Interviewer: The target is the mobilization protein from Cyanophyceae: MSISRPKRIVVYVSEAEAKAIKQAAKPTKSASFLRRLGLCPPPVLVSHRDLYSHLSRLNKALADLGERYAATAPDSLLQDLRELHQSNLEIQRTLTPVIQGEDNYDHQDG

The starting antibody Fv, numbered sequentially along each chain, is: VH: QVQLQESGPGLVKPSETLSLTCTVSGFSISNYNGHWVRQAPGKGLEWLGVIDKKGSTYYNTPFTSRLTISVDTSKNQFSLKLSSVTAADTAVYYCARGDEITLDHWGQGTLVTVSS VL: EIVLTQSPDFQSVTPKEKVTITCRASQSVFVYLHWYQQKPDQSPKLLIKHAKRLESGIPSRFSGSGSGTDFTLTINSLEAEDAATYYCQQHFSYPLTFGQGTKLEIK

The predicted pose of the binder on its target:
């Protein structure tokens, strides 16, 4: 059975925005793509900026553990803390351009 | 009795490839990271790169195009090749064992001179 | 790349004096900072790991402190055999880097 969709939402876009949306939607139609994005609430209770901040707090905890136990912990534990710390920093590096892109786009609209 | 010993030619001509081997004893290189560090005469220590116990390599940025580090676990050796050498590559070359997070054992070093 | 800057570059010291060498990192290396001693014509020797943990067999006159970006190596009562060049080294992230070295001489 097909689903009835009698309602319409209108979004005005620039020519450049229209091209970008069409490209991002391929191979689907732009309307289906936009509906999918809008109906998929952020799968996150946490924004990209909030995730970055949580990782920063976790990195501080890892640093504090390392400092507290540097003299007494097994070398393998300190290596594990270092590896966790590096993994979190890598995640933060991947978030930086996403956050900057979001900030730049919002400013342009504003 | 953990020991590391560098071996290879002490004189290399400009534009050629510097090749060194580190022979280790008292441990298996397959369980540790193998590092190369150099020291130009009268200068400080410069880390060149590492081959980790999984066989992955990481090189210092200026050397990424010229440096190859490899391991031969059957001979308990790891090796360095540095291509296209110049006089700036004249240095004492050390191999070192990396434990989890430190360079805990070093070879005695070998001087390599790059000269015509 | 994390740059390590040592101070002083050179120090001439009388025996029994306290010596302090500093190492400053261009960004935090947390506790993953190590100290090496290199005597003339010898290979480097690990003294202190993780900023403050003395390696087995190293005399107790050596100590280390610090975390993050600022680190100190202290020799509480200098012996003649301590004449050497001292290097800090970070193992937090690749590429591994060394400080430029601090040369200690005996007066």
């Amino acid at each position: 059975m097909s689903i009835s969709r009698p309602k319409r939402i209108v979004v005005y876009v620039s020519e450049a925005e229209a091209k970008a949306i069409k490209q991002a939607a391929k191979p689907t139609k732009s309307a289906s793509f936009l509906r999918r994005l809008g109906l998929c609430p952020p799968p996150v209770l946490v924004s990209h900026r909030d995730l970055y901040s949580h990782l920063s707090r976790l990195n501080k905890a890892l640093a504090d553990l390392g400092e507290r136990y540097a003299a007494t912990a097994p070398d393998s534990l300190l290596q594990d803390l270092r590896e966790l710390h590096q993994s979190n920093l890598e995640i933060q590096r991947t978030l930086t351009p996403v956050i900057q892109g979001e900030d730049n786009y919002d400013h342009q609209d504003g | 009795q953990v020991q590391l010993q560098e071996s290879g030619p002490g004189l290399v001509k400009p534009s050629e490839t510097l090749s060194l081997t580190c022979t280790v004893s008292g441990f298996s290189i397959s369980n540790y990271n193998g590092h190369w560090v150099r020291q130009a005469p009268g200068k400080g220590l410069e880390w060149l790169g590492v081959i980790d116990k999984k066989g992955s390599t990481y090189y210092n940025t200026p050397f990424t195009s010229r440096l190859t580090i490899s391991v031969d676990t059957s001979k308990n050796q790891f090796s360095l090749k540095l291509s296209s050498v110049t006089a700036a590559d004249t240095a004492v070359y050390y191999c070192a064992r990396g434990d989890e997070i430190t360079l805990d054992h070093w070879g005695q070093g070998t001087l390599v001179t790059v000269s015509s | 790349e994390i740059v390590l800057t040592q101070s002083p570059d050179f120090q001439s010291v009388t025996p029994k004096e306290k010596v302090t060498i500093t190492c400053r990192a261009s960004q935090s290396v947390f506790v993953y900072l190590h100290w090496y001693q290199q005597k003339p014509d010898q290979s480097p020797k690990l003294l202190i790991k993780h900023a403050k943990r003395l390696e087995s067999g190293i005399p107790s006159r050596f100590s280390g402190s610090g975390s993050g970006t600022d680190f100190t190596l202290t020799i509480n009562s200098l012996e003649a055999e301590d004449a050497a060049t001292y290097y800090c080294q970070q193992h937090f992230s690749y590429p591994l880097t060394f400080g430029q070295g601090t040369k200690l001489e005996i007066k």

Designer: Every structure and effect on binding described here comes from computation, not measurement.

Interviewer: What does light-chain p.Phe30Val do?

Designer: It brings a predicted gain, so this mutant becomes the parent. In CDR-L1, phenylalanine rests against target Ala63 and His85, whereas valine reaches only Ala63. A compact hydrophobic side chain may fit more comfortably here, though the contacts alone don't explain the improvement.

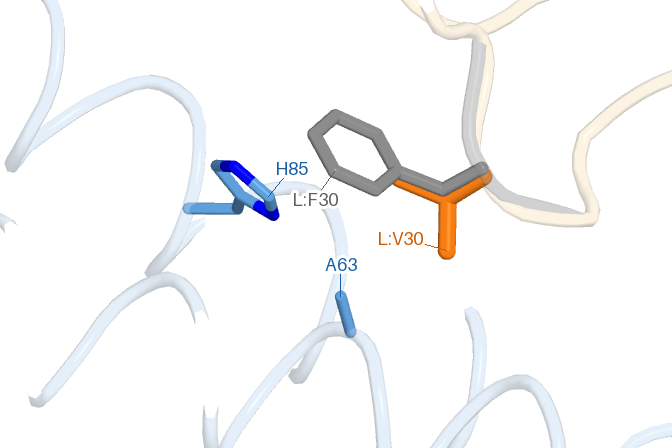
Light-chain p.Phe30Val, with the old side chain in gray, the new one in orange, and target Ala63 and His85 in blue. These views use one predicted model apiece and draw its polar contacts as dashes; the text goes by what most predictions agree on, which may be fewer bonds.

Interviewer: And light-chain p.Arg53Lys, in CDR-L2?

Designer: Predicted binding is about the same, and the parent stays. Arginine hydrogen-bonds to the target's loop backbone at Ala70, Ala71 and Ala73, and forms a salt bridge with target Asp75. Lysine keeps the Ala73 bond, the salt bridge and the packing against Ala71, which may be enough.

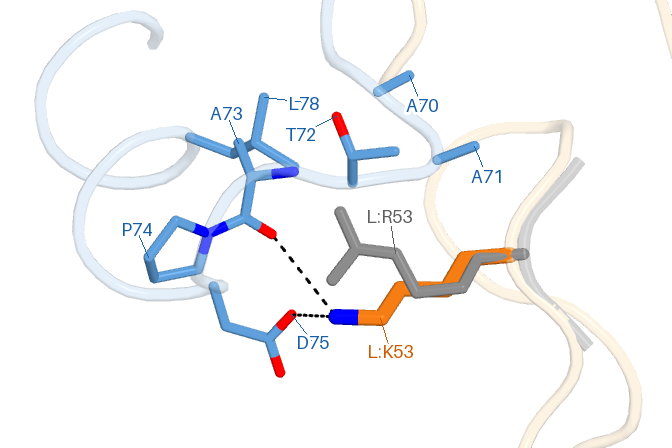
Light-chain p.Arg53Lys beside target Ala70 through Asp75 and Leu78.

Interviewer: How does heavy-chain p.Glu100Tyr fare?

Designer: It is predicted to bind better and becomes the new parent. The CDR-H3 glutamate touches target Gln79 but sits near the like charge of target Glu83. Tyrosine lies against target Asp75, Ser76 and Gln79, and light-chain Arg53 picks up contact with target Thr72. Relief of repulsion and broader packing could both contribute.

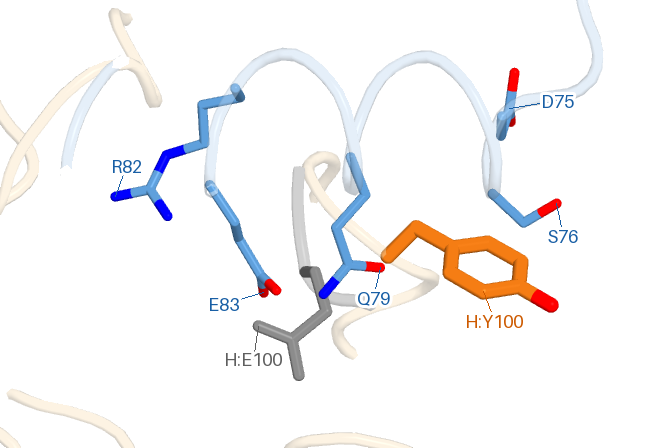
Heavy-chain p.Glu100Tyr with target Asp75, Ser76, Gln79, Arg82 and Glu83.

Interviewer: What about light-chain p.Phe92Asn, in CDR-L3?

Designer: That is a large predicted loss. Phenylalanine spreads across Arg82, His85, Gln86 and Leu89 on a target helix, while its backbone hydrogen-bonds to Arg82 and Gln86. Asparagine retains those bonds but none of the packing, presumably being too small and polar to replace the ring. The backbone bond from light-chain His91 to target Arg82 also disappears.

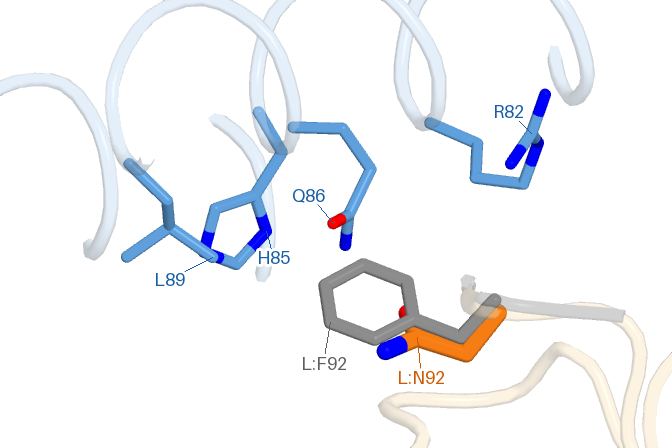
Light-chain p.Phe92Asn facing target Arg82, His85, Gln86 and Leu89.

Interviewer: And light-chain p.Phe92Leu?

Designer: This mutant is predicted to bind far worse than the parent. Leucine keeps the backbone bond to target Arg82, loses the one to Gln86, and packs only against His85. Being hydrophobic is apparently insufficient without the ring's breadth.

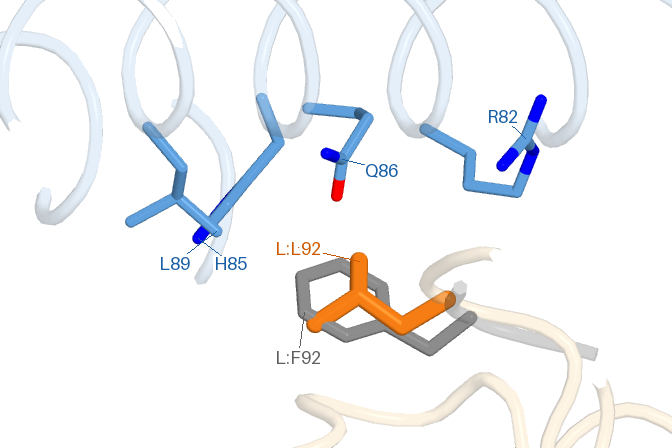
Light-chain p.Phe92Leu beside target Arg82, His85, Gln86 and Leu89.

Interviewer: What happens with light-chain p.Phe92Tyr?

Designer: A predicted loss, though a milder one. Tyrosine preserves the backbone bonds, still covers target His85, Gln86 and Leu89, and adds a hydrogen bond to His85. However, it no longer packs against target Arg82. Accommodating the hydroxyl may shift the ring, at a cost the new bond doesn't repay.

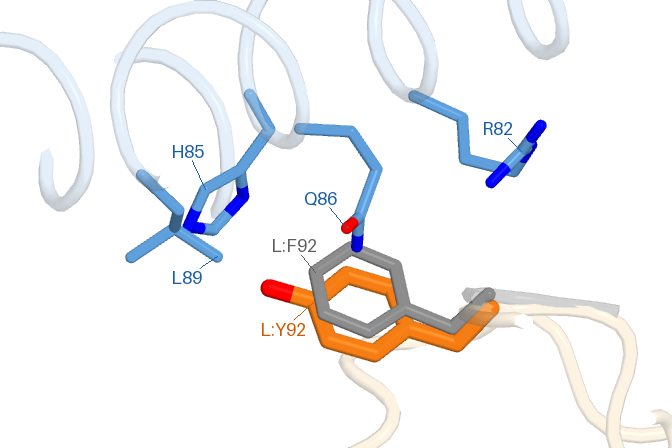
Light-chain p.Phe92Tyr with target Arg82, His85, Gln86 and Leu89.

Interviewer: Next door, what does light-chain p.Ser93Gly do?

Designer: It makes no appreciable difference to predicted binding, so serine stays. Both residues merely graze target Arg82 and Gln86, which suggests that the serine hydroxyl contributes little.

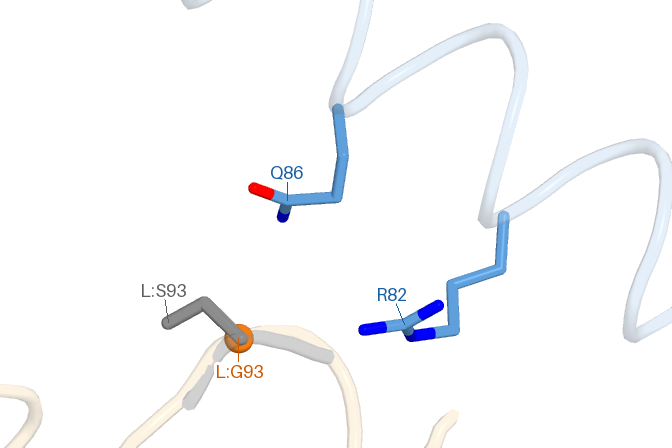
Light-chain p.Ser93Gly near target Arg82 and Gln86.

Interviewer: And light-chain p.Ser93Gln?

Designer: The prediction is level with the parent. The longer glutamine brushes target Arg93 as well as Arg82 and Gln86, but settles against none of them. Extra reach seems to bring nothing while the contacts remain so faint.

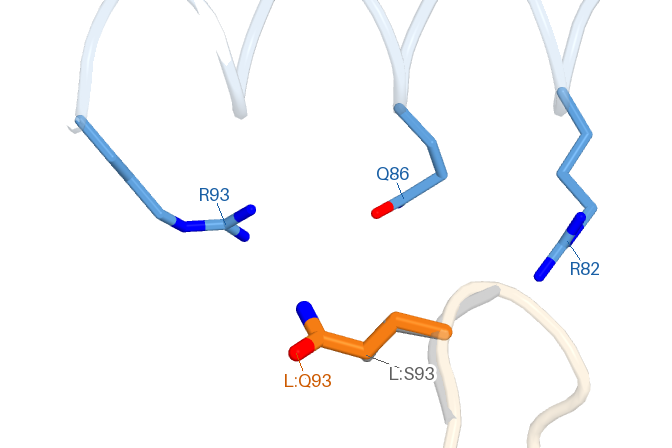
Light-chain p.Ser93Gln near target Arg82, Gln86 and Arg93.

Interviewer: How does light-chain p.Phe92Ile compare?

Designer: It is predicted to bind much worse. The backbone bonds to target Arg82 and Gln86 survive, but the side-chain packing along the helix is gone. Isoleucine branches close to the backbone and probably cannot cover the surface that a flat ring does.

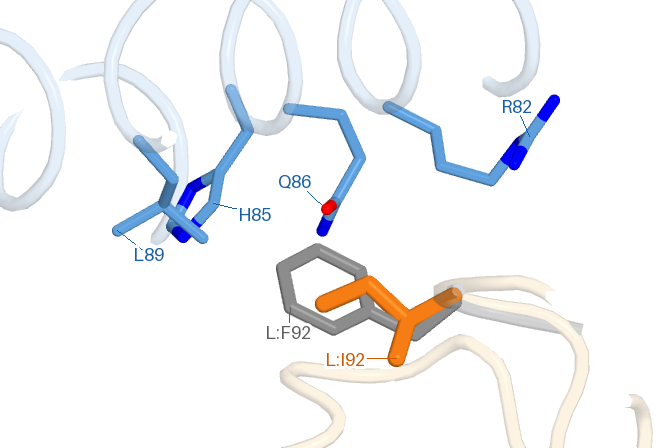
Light-chain p.Phe92Ile opposite target Arg82, His85, Gln86 and Leu89.

Interviewer: What about heavy-chain p.Ser56Gly, in CDR-H2?

Designer: Predicted binding holds steady, and the edit isn't kept. Neither residue has a stable contact with the target. Elsewhere, light-chain Arg53 loses touch with target Thr72, at no evident cost.

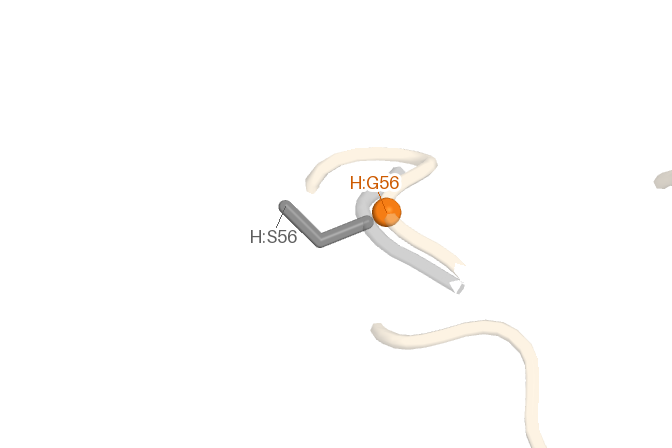
Heavy-chain p.Ser56Gly, with no target residue close enough to be drawn.

Interviewer: What does light-chain p.Arg53Lys do now that the parent carries heavy-chain Tyr100?

Designer: It is again neutral in the prediction, so arginine remains. Lysine gives up the backbone bonds to target Ala70 and Ala71 and the Thr72 contact. It still leans on Ala71, bonds to the Ala73 backbone and pairs with Asp75, so either positive side chain appears to serve.

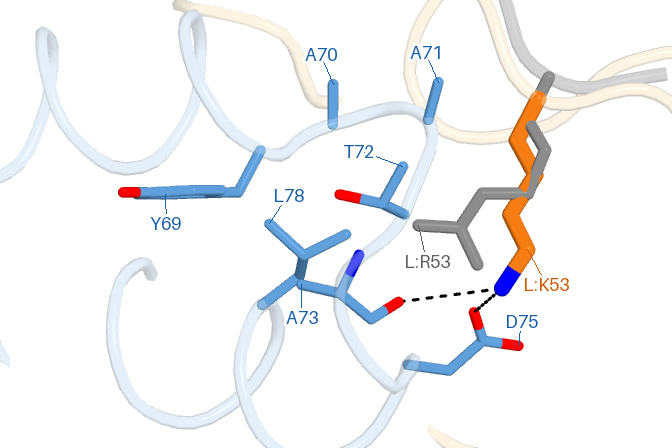
Light-chain p.Arg53Lys with target Tyr69 through Ala73, Asp75 and Leu78.

Interviewer: And light-chain p.Phe92Lys?

Designer: The predicted loss is large. Lysine keeps the backbone bond to target Arg82 and hydrogen-bonds to Gln86, but its packing is limited to His85. Light-chain Arg53 also loses its contact with target Thr72. A narrow, flexible, charged side chain looks like a poor substitute for an aromatic face.

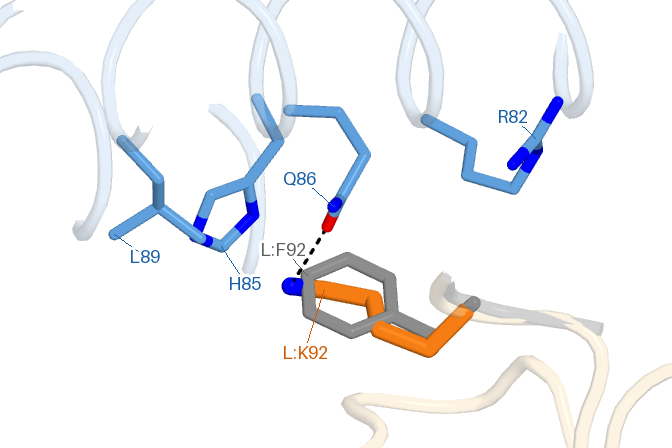
Light-chain p.Phe92Lys alongside target Arg82, His85, Gln86 and Leu89.

Interviewer: In CDR-L1, what comes of light-chain p.Val31Phe?

Designer: That mutant is predicted to bind worse. Valine nestles against target Gly66, Glu67 and Ala70. Phenylalanine trades Ala70 for target Leu78, and light-chain Ser67, in the framework, stops packing against target Glu67. The added bulk may disturb the local fit.

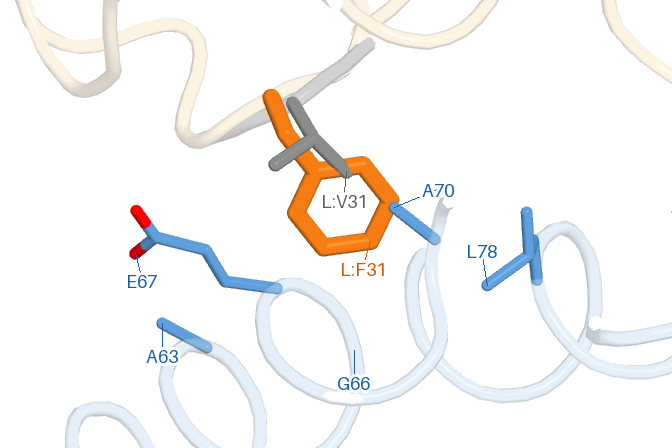
Light-chain p.Val31Phe among target Ala63, Gly66, Glu67, Ala70 and Leu78.

Interviewer: How about heavy-chain p.Ile101Met, in CDR-H3?

Designer: There is essentially no predicted change, so isoleucine stays. Both side chains contact target Leu78 and Gln79. Methionine also reaches target Arg82, while light-chain Arg53 lets go of target Thr72. Either hydrophobic residue seems adequate here.

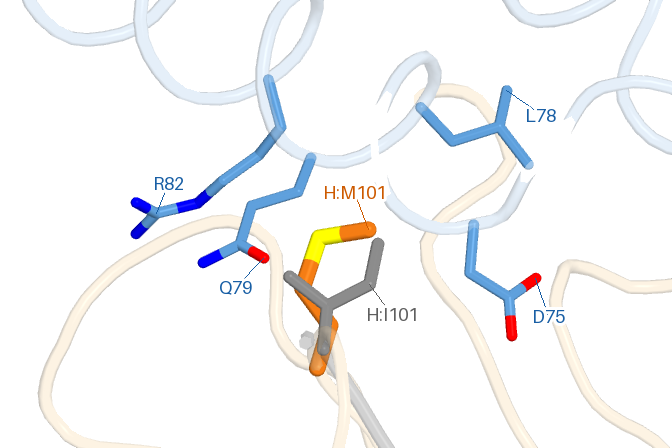
Heavy-chain p.Ile101Met with target Asp75, Leu78, Gln79 and Arg82.

Interviewer: What does light-chain p.Tyr32Ala do?

Designer: It causes a large predicted loss. This CDR-L1 tyrosine lies against target Leu78 and Arg82 and hydrogen-bonds to their backbone. With alanine, the complex cannot be modelled reliably, so there are no new contacts to describe. The tyrosine is probably an anchor, although this edit cannot separate the ring's role from the hydroxyl's.

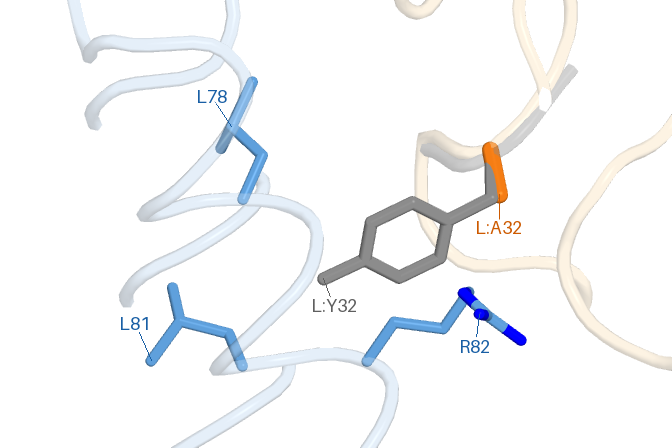
Light-chain p.Tyr32Ala beside target Leu78, Leu81 and Arg82.

Interviewer: And light-chain p.Arg53Ile?

Designer: Binding is predicted to be worse. Isoleucine touches target Ala70 and Ala71, but forfeits the hydrogen bonds to the loop backbone and the salt bridge with Asp75. Since lysine is tolerated, the likely cause is the missing charge, the missing hydrogen-bond donor, or both.

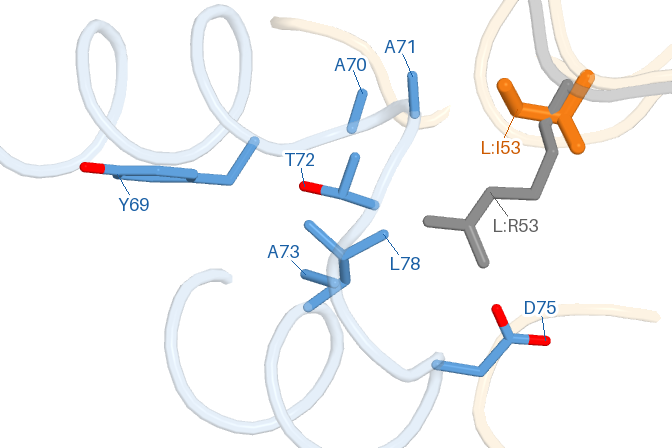
Light-chain p.Arg53Ile near target Tyr69 through Ala73, Asp75 and Leu78.

Interviewer: Which mutant ranks highest overall?

Designer: The one with light-chain p.Phe30Val + heavy-chain p.Glu100Tyr. It is predicted to bind far better than the start, with moderate confidence in the modelled interface. Its sequence is: VH: QVQLQESGPGLVKPSETLSLTCTVSGFSISNYNGHWVRQAPGKGLEWLGVIDKKGSTYYNTPFTSRLTISVDTSKNQFSLKLSSVTAADTAVYYCARGDYITLDHWGQGTLVTVSS VL: EIVLTQSPDFQSVTPKEKVTITCRASQSVVVYLHWYQQKPDQSPKLLIKHAKRLESGIPSRFSGSGSGTDFTLTINSLEAEDAATYYCQQHFSYPLTFGQGTKLEIK

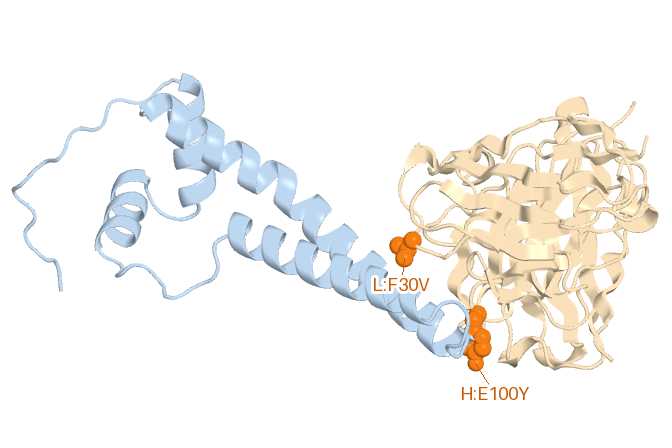
The whole final complex, with the target in pale blue, the binder in pale orange, and side chains that differ from the start as orange spheres.

Interviewer: So what does this target want from a binder?

Designer: The predictions favor aromatic side chains along the target helix from Leu78 to Leu89, chiefly light-chain Tyr32 and Phe92. Every replacement tried for that phenylalanine loses packing against target Arg82 and ranks lower, tyrosine least severely. They also favor arginine or lysine at light-chain position 53, facing target Asp75 and the adjoining loop backbone.

Around those positions, valine is preferred to phenylalanine at light-chain 30 and 31, and tyrosine to glutamate at heavy-chain 100. Heavy-chain 101 accepts isoleucine or methionine, while light-chain 93 and heavy-chain 56 are indifferent to the edits tried. The predictions argue against removing the light-chain rings at 32 and 92, stripping the charge from light-chain 53, adding bulk at light-chain 31, or placing an acidic side chain near target Glu83.